Nanobody design against flagellar protein FlbD

The target was the bacterial flagellar protein FlbD: MIQLTKLNNDTLTVNAVYIERVESFPDTTITLVNQKKLFVKESEEEVERLVTNYYQSIGIYQLSREIGDDDES

Starting nanobody (numbered sequentially, not by an antibody scheme): QVQLQESGGGLVQPGGSLRLSCAASGSTFNILTMGWYRQDPGKGRELVALIMSSGWAVYAGSVKGRFTISRDNAKNTVYLEMSSLKPEDTAVYYCNAIKIDDDGGYREFWGQGTQVTVSS

Predicted structure:
């Protein structure tokens, strides 16, 4: 999960796995896989960094356990 | 089920280039994210790059500017163009795909890995 700031200053928590696209118009617009759009105060560059860090931190470990990573063959 | 098949790994001199490919087969509908992780001996798996079906991509800082990820949605294939290769890029490179279901669940799939060795 990554934490973002809505334009009204409320906190927003998003699972980065569902982020499909990040654009600036000029407000940063996050498009989710269900086509929902979120508008946040963080810059496009900051959102990219948060998403990258999320995938780096959860990496293989947690996702691998969810898909049965005990395949020895 | 999704099967991932990597190709394009090998031995290359420092400063050289390689192109990795990973083709997905099986139940490939709704694959959102494809990409690459790599693993050095003695370290965990490290993100290299990921690309969404939209074409939006993210890169690890260590490879940004040297590697380019791309994707052919019609072929369900992801590519990693590696240039300016360094000995520290030596690793097993694993293809990764994430499929997301309508109910918000997701599943992750991995290839067997392909060795990239950068040495003179």
């Amino acid at each position: 999960m990554i934490q973002l700031t809505k334009l009204n200053n409320d906190t927003l928590t998003v699972n980065a796995v569902y982020i499909e696209r990040v654009e600036s118009f000029p407000d940063t617009t996050i498009t989710l896989v269900n086509q929902k759009k979120l508008f946040v105060k963080e810059s496009e560059e900051e959102v990219e960094r948060l998403v990258t860090n999320y995938y780096q931190s959860i990496g293989i470990y947690q996702l691998s356990r969810e898909i049965g990573d005990d395949d020895e063959s | 089920q999704v099967q991932l098949q990597e190709s394009g790994g090998g031995l290359v001199q420092p400063g050289g280039s390689l192109r990795l490919s990973c083709a997905a087969s099986g139940s490939t509908f709704n694959i959102l994210t494809m990409g690459w992780y790599r693993q050095d001996p003695g370290k965990g798996r490290e993100l290299v790059a990921l690309i969404m079906s939209s074409g939006w991509a993210v890169y690890a800082g260590s490879v940004k500017g040297r590697f380019t990820i791309s994707r052919d949605n019609a072929k369900n294939t992801v590519y990693l163009e590696m240039s300016s290769l360094k000995p520290e890029d030596t690793a097993v490179y694993y293809c990764n795909a994430i499929k997301i279901d309508d109910d918000g669940g997701y599943r992750e799939f991995w290839g067997q890995g392909t060795q990239v060795t950068v040495s003179s």

All structures and outcomes were computed, not measured, with each effect judged by comparing predicted interfaces.

The first mutant was S53N/W56M, in CDR2. The binder's Ser53 grazed target Glu20, while Trp56 lay against target Ile19, Arg21, Val22, Glu48 and Val51. The mutant underperformed the starting design in silico. Asn53 stayed marginal and Met56 reached only Arg21 and Val22, suggesting that a flexible chain covered this broad patch less well than an indole.

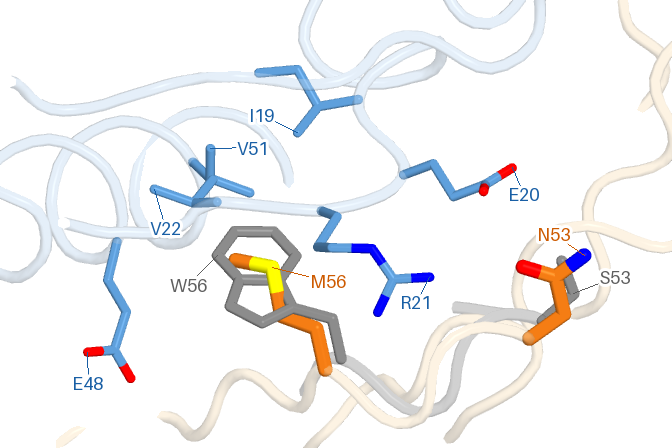
S53N/W56M near target Ile19, Glu20, Arg21, Val22, Glu48 and Val51, with old side chains gray, new ones orange and target residues blue. Dashes in these pictures mark polar contacts in a single prediction; the discussion ignores those that don't recur across predictions.

I98D/Y106F changed CDR3, where Ile98 rested on target Tyr55 and Tyr106 on target Val17. Predicted affinity fell sharply, and the model could not place the nanobody with confidence. A carboxylate at a nonpolar contact was a plausible cause, though this mutant could not separate the replacements.

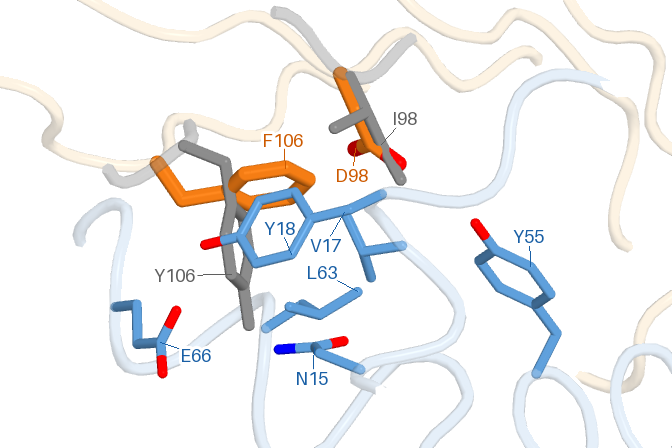
I98D/Y106F laid onto the earlier pose, near target Val17, Tyr18 and Tyr55.

G104A added a methyl group to a binder glycine whose backbone hydrogen-bonded to target Tyr18. It was predicted to be neutral. The bond persisted, presumably because it needed no particular side chain.

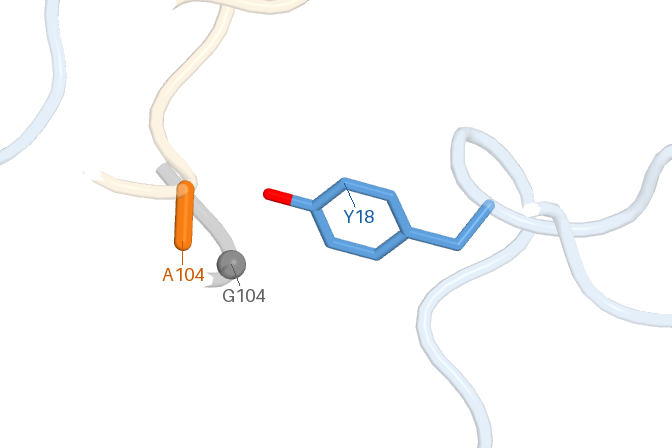
G104A beside target Tyr18.

E108Q removed the charge from binder Glu108, which just brushed target Gly59. The modelled interaction was essentially unchanged. Gln108 settled against target Gln62 and binder Trp56 against target Glu20, apparently adding little.

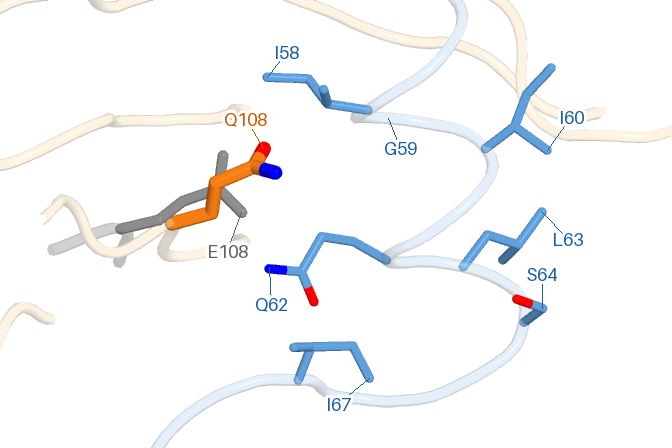
E108Q near target Gly59, Ile60 and Gln62.

S53R/E108S replaced the binder residues that lightly touched target Glu20 and Gly59, respectively. It was superior by the score and became the working design. Arg53 still only grazed Glu20, and Ser108 skimmed target Gln62, Ser64 and Glu66, so direct contacts did not explain the gain. A more positive binder may have suited this acidic target, but neither replacement was tested alone.

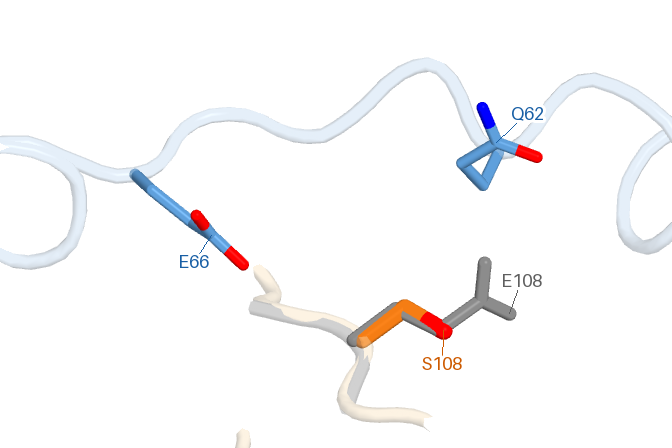
E108S near target Gln62 and Glu66, with the old binder laid onto the new pose.

In Y106F/R107S, binder Tyr106 had been lying on target Val17, with Arg107 at the fringe of target Ser64, Arg65 and Glu66. Predicted affinity held level. Phe106 kept the Val17 contact, while Ser107 made no lasting contact. The hydroxyl thus seemed dispensable, which pointed to I98D as the trouble in I98D/Y106F.

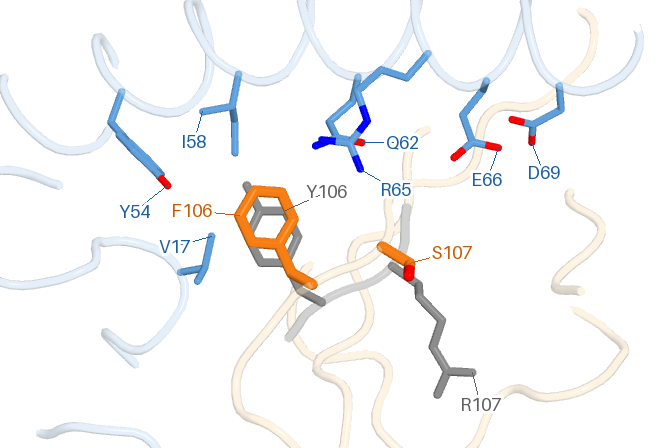
Y106F/R107S near target Val17, Arg65 and Glu66.

I98Y put an aromatic ring in place of the binder isoleucine that met target Tyr55. The mutant tied with the working design in silico. Tyr98 touched target Tyr55 and Ile58, and binder Ser108 hydrogen-bonded to target Gln62. The site seemed to accept a larger hydrophobic group without rewarding it.

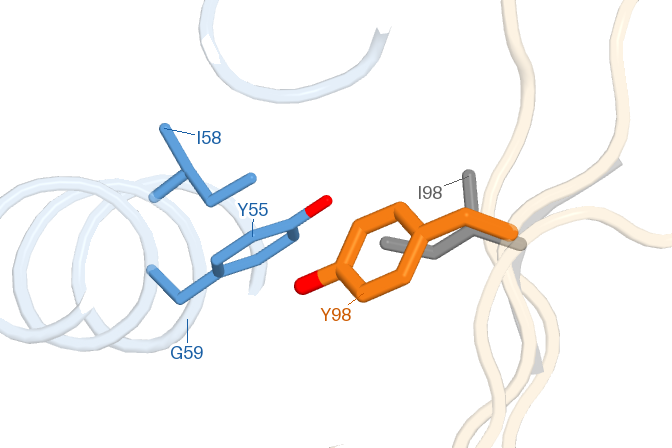
I98Y near target Tyr55, Ile58 and Gly59.

R53E/S54G altered binder Arg53, loosely adjacent to target Glu20, and Ser54, which sat against Glu20 and hydrogen-bonded with both it and target Arg21. The modelled interaction got much weaker. Glu53 brought a negative charge close to Glu20, and Gly54 lost the hydrogen bonds. Repulsion and lost anchoring could both have contributed.

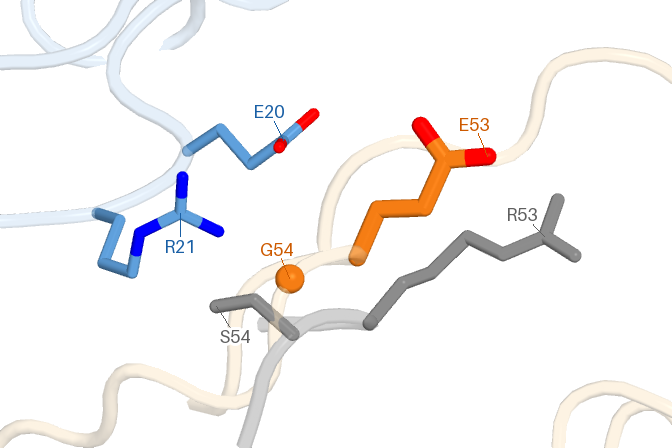
R53E/S54G beside target Glu20 and Arg21.

L32N, in CDR1, replaced a leucine that leaned on target Val33. This mutant outperformed the working design in silico and took its place. Asn32 kept the Val33 contact and hydrogen-bonded to the backbone of target Val17 and Ile19. Binder Arg53 now lay against target Glu20, formed a salt bridge with it and bonded to the Val33 backbone. The amide probably satisfied main-chain groups that leucine could not, and may have helped seat CDR2.

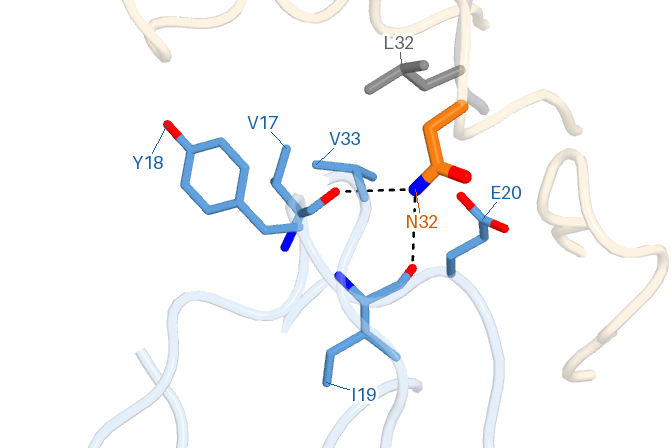
L32N near target Val17, Ile19, Glu20 and Val33.

L50Y enlarged a CDR2 leucine that rested on target Tyr55. The replacement was predicted to be deleterious. Tyr50 contacted target Val51, Thr52 and Tyr55 and hydrogen-bonded to Thr52, but binder Arg53 no longer packed against target Glu20. The ring may have gained its helix contacts at the expense of the neighbouring fit.

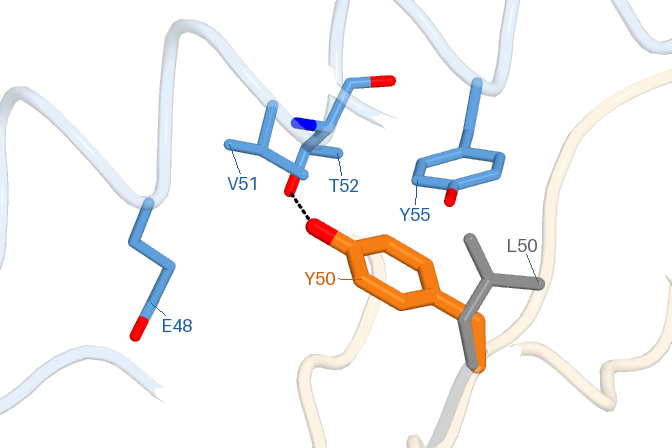
L50Y near target Val51, Thr52 and Tyr55.

N32S/R53D changed binder Asn32, bonded to the backbone of target Val17 and Ile19, and Arg53, paired with target Glu20. It was far inferior by the score. Ser32 had no stable contact, Asp53 placed a like charge near Glu20, and binder Thr33 lost its hold on target Tyr55. Serine was probably too short, and aspartate probably repelled, but their shares could not be separated.

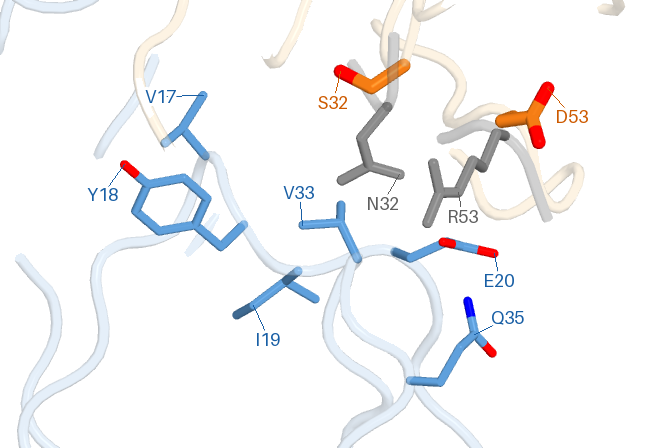
N32S/R53D near target Val17, Ile19, Glu20 and Val33.

N32Y replaced only the binder asparagine that touched target Val33 and bonded to the nearby backbone. Predicted affinity dropped steeply. Tyr32 found no steady partner, and the hydrogen bonds from binder Thr33 to target Tyr55 and from binder Arg53 to target Val33 disappeared. The ring was likely too bulky for the place the amide had occupied.

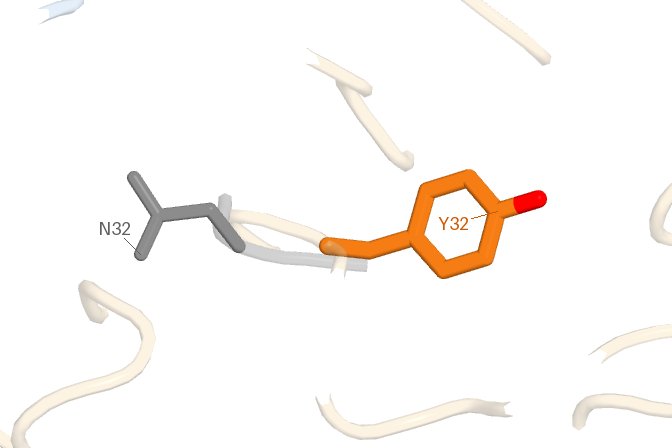
N32Y with the old binder laid onto the new pose and no target residue close enough to draw.

I100E/Y106N made CDR3 more polar where Ile100 covered target Tyr18 and Val33 and Tyr106 covered target Val17. The mutant underperformed by a wide margin in silico. The pose shifted, with Glu100 scarcely reaching Tyr18 and Asn106 bonding to Tyr18 instead of covering Val17. Binder Asn32 also lost its bond to target Ile19. This patch seemed to need nonpolar cover from one or both positions.

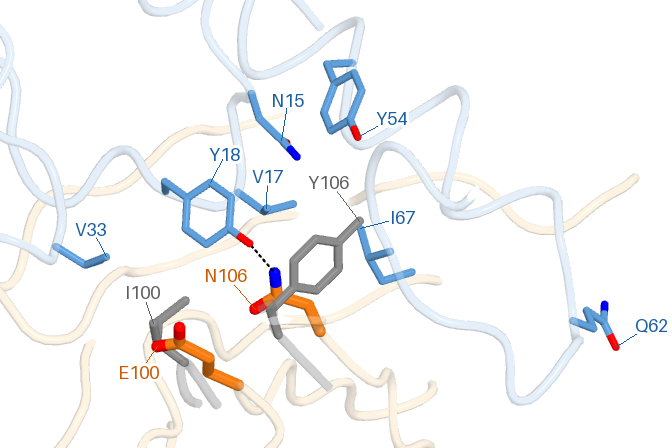
I100E/Y106N near target Val17, Tyr18 and Val33.

S54Y replaced the binder serine that nestled against target Glu20 and Arg21 and hydrogen-bonded to both. The modelled interaction got weaker. Tyr54 touched the same residues without those bonds, and binder Arg53 lost its bond to target Val33. New links from binder Trp56 to target Glu44 and binder Lys64 to target Glu48 did not compensate. A small hydroxyl side chain apparently suited this strand better.

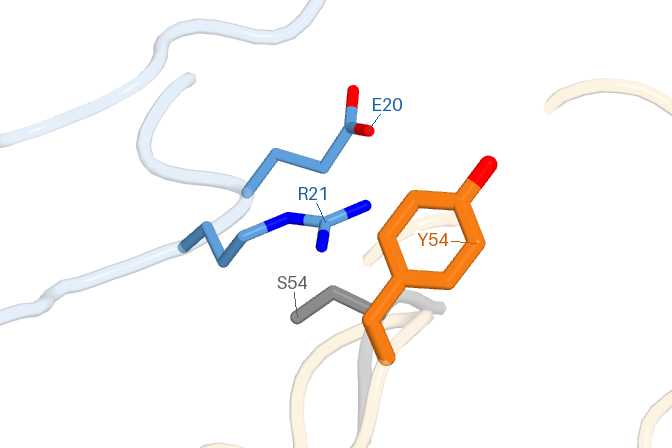
S54Y beside target Glu20 and Arg21.

F29S/N32G changed binder Phe29, which had no consistent target contact, and Asn32, which bonded to target Val17 and Ile19. The pair was predicted to be deleterious. Neither new residue engaged the target steadily, and binder Arg53 lost its salt bridge to target Glu20. Loss of the amide was the likelier cause, although Phe29 might have supported the loop.

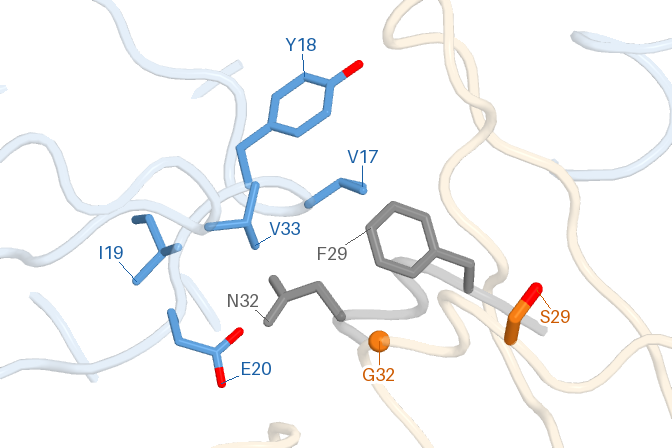
F29S/N32G near target Val17, Ile19, Glu20 and Val33.

L50N/S54I replaced binder Leu50, on target Tyr55, and Ser54, bonded to target Glu20 and Arg21. The mutant was greatly inferior by the score. No reliable pose emerged, so there were no contacts to interpret. Making a hydrophobic contact polar and a hydrogen-bonding site hydrophobic could each have hurt.

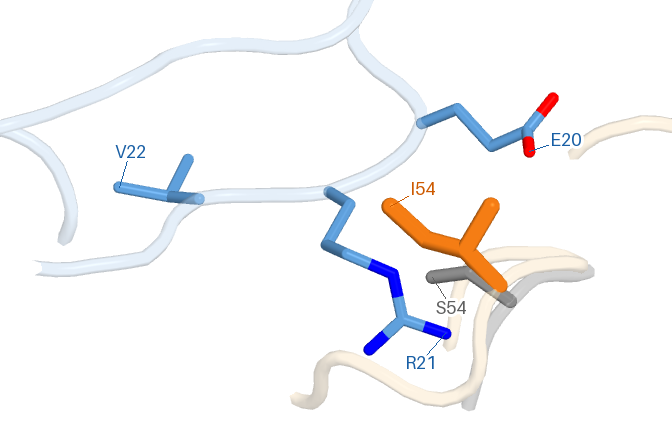
S54I laid onto the earlier pose, near target Glu20, Arg21 and Val22.

W56L/G104V altered binder Trp56, spread over target Arg21, Val22, Glu48 and Val51, and Gly104, backbone-bonded to target Tyr18. Predicted affinity fell a long way. Val104 kept its bond, but Leu56 did not reach Val51, and binder Val58 lost contact with target Glu48. As with methionine, a smaller residue at 56 probably left the patch underfilled, though valine might also have strained CDR3.

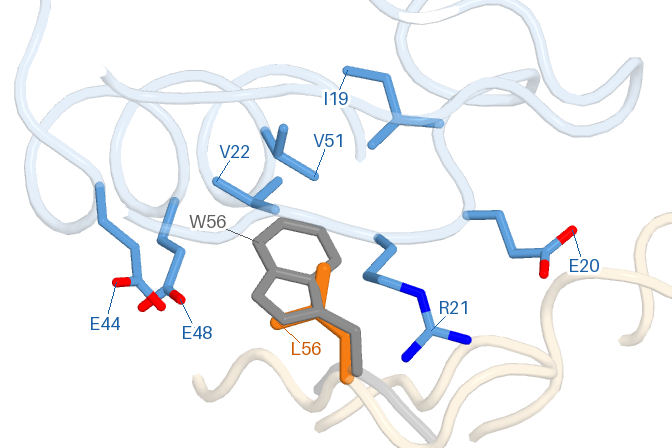
W56L near target Arg21, Val22, Glu48 and Val51.

V58P/G104D changed binder Val58, which touched target Glu48, along with Gly104, the backbone partner of target Tyr18. The combination was predicted to be neutral. Pro58 contacted target Glu48 and Thr52, and Asp104 preserved the backbone bond. Binder Trp56 left target Arg21 but bonded to target Glu44, and binder Lys64 paired with Glu48, so gains and losses may have cancelled.

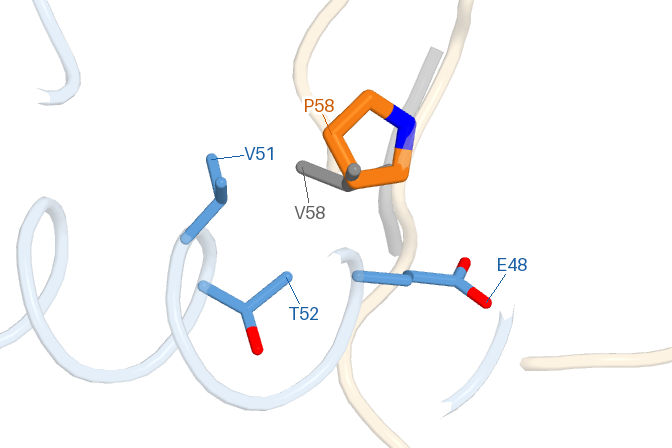
V58P near target Glu48, Val51 and Thr52.

Y59G removed a binder ring that only skirted target Thr52. The modelled interaction stayed about as strong. Gly59 remained just as marginal, suggesting that the ring had contributed little at the interface.

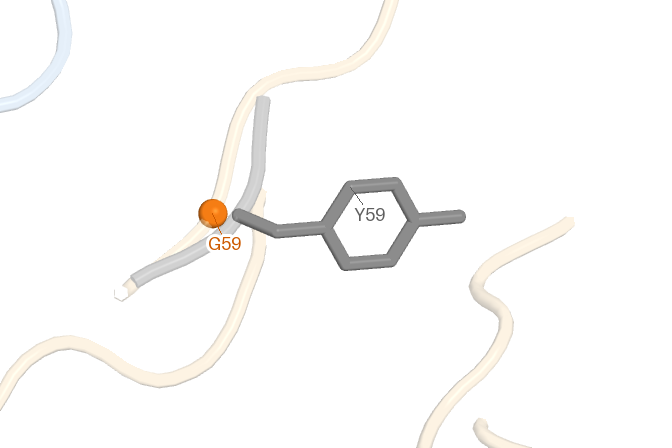
Y59G, with no target residue close enough to draw.

The best design overall carried L32N/S53R/E108S. It far outperformed the starting nanobody in silico, and its interface was predicted with confidence.

Final sequence: QVQLQESGGGLVQPGGSLRLSCAASGSTFNINTMGWYRQDPGKGRELVALIMRSGWAVYAGSVKGRFTISRDNAKNTVYLEMSSLKPEDTAVYYCNAIKIDDDGGYRSFWGQGTQVTVSS

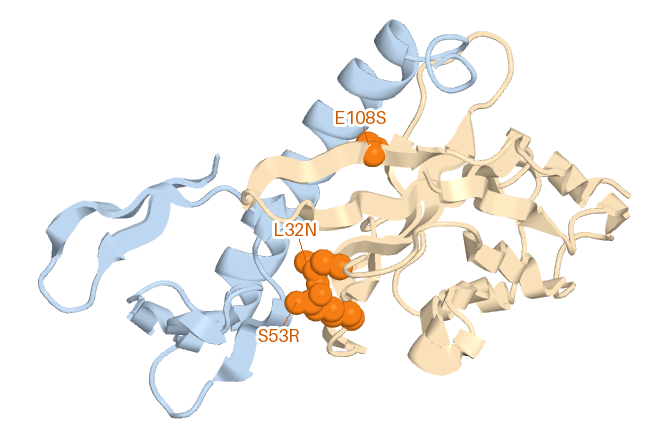
The final complex, with the target pale blue, the binder pale orange and side chains that differ from the start as orange spheres.

The predictions favored a binder with well-fitted polar groups along the target's Val17 to Arg21 stretch. Asparagine at binder position 32 bonded to the backbone there, arginine at 53 paired with Glu20, and serine at 54 bonded to Glu20 and Arg21. Around these, they favored nonpolar cover: tryptophan at 56 across target Val22 and Val51, leucine at 50 on target Tyr55, a hydrophobic residue at 98, and isoleucine at 100 with an aromatic ring at 106 over target Val17, Tyr18 and Val33. Binder Thr33, Tyr37, Arg45, Leu47 and Met52 also contacted the target's helical region from Thr52 to Leu63, but were never varied.

Binder positions 58, 59, 107 and 108 appeared tolerant, and 104 accepted alanine or aspartate. The changes to avoid, some seen only in paired replacements, were acids at 53, 98 or 100, a small polar residue at 50 or 106, tyrosine at 32, 50 or 54, and shrinking 32, 54 or 56. Extra contacts alone did not reliably raise predicted affinity.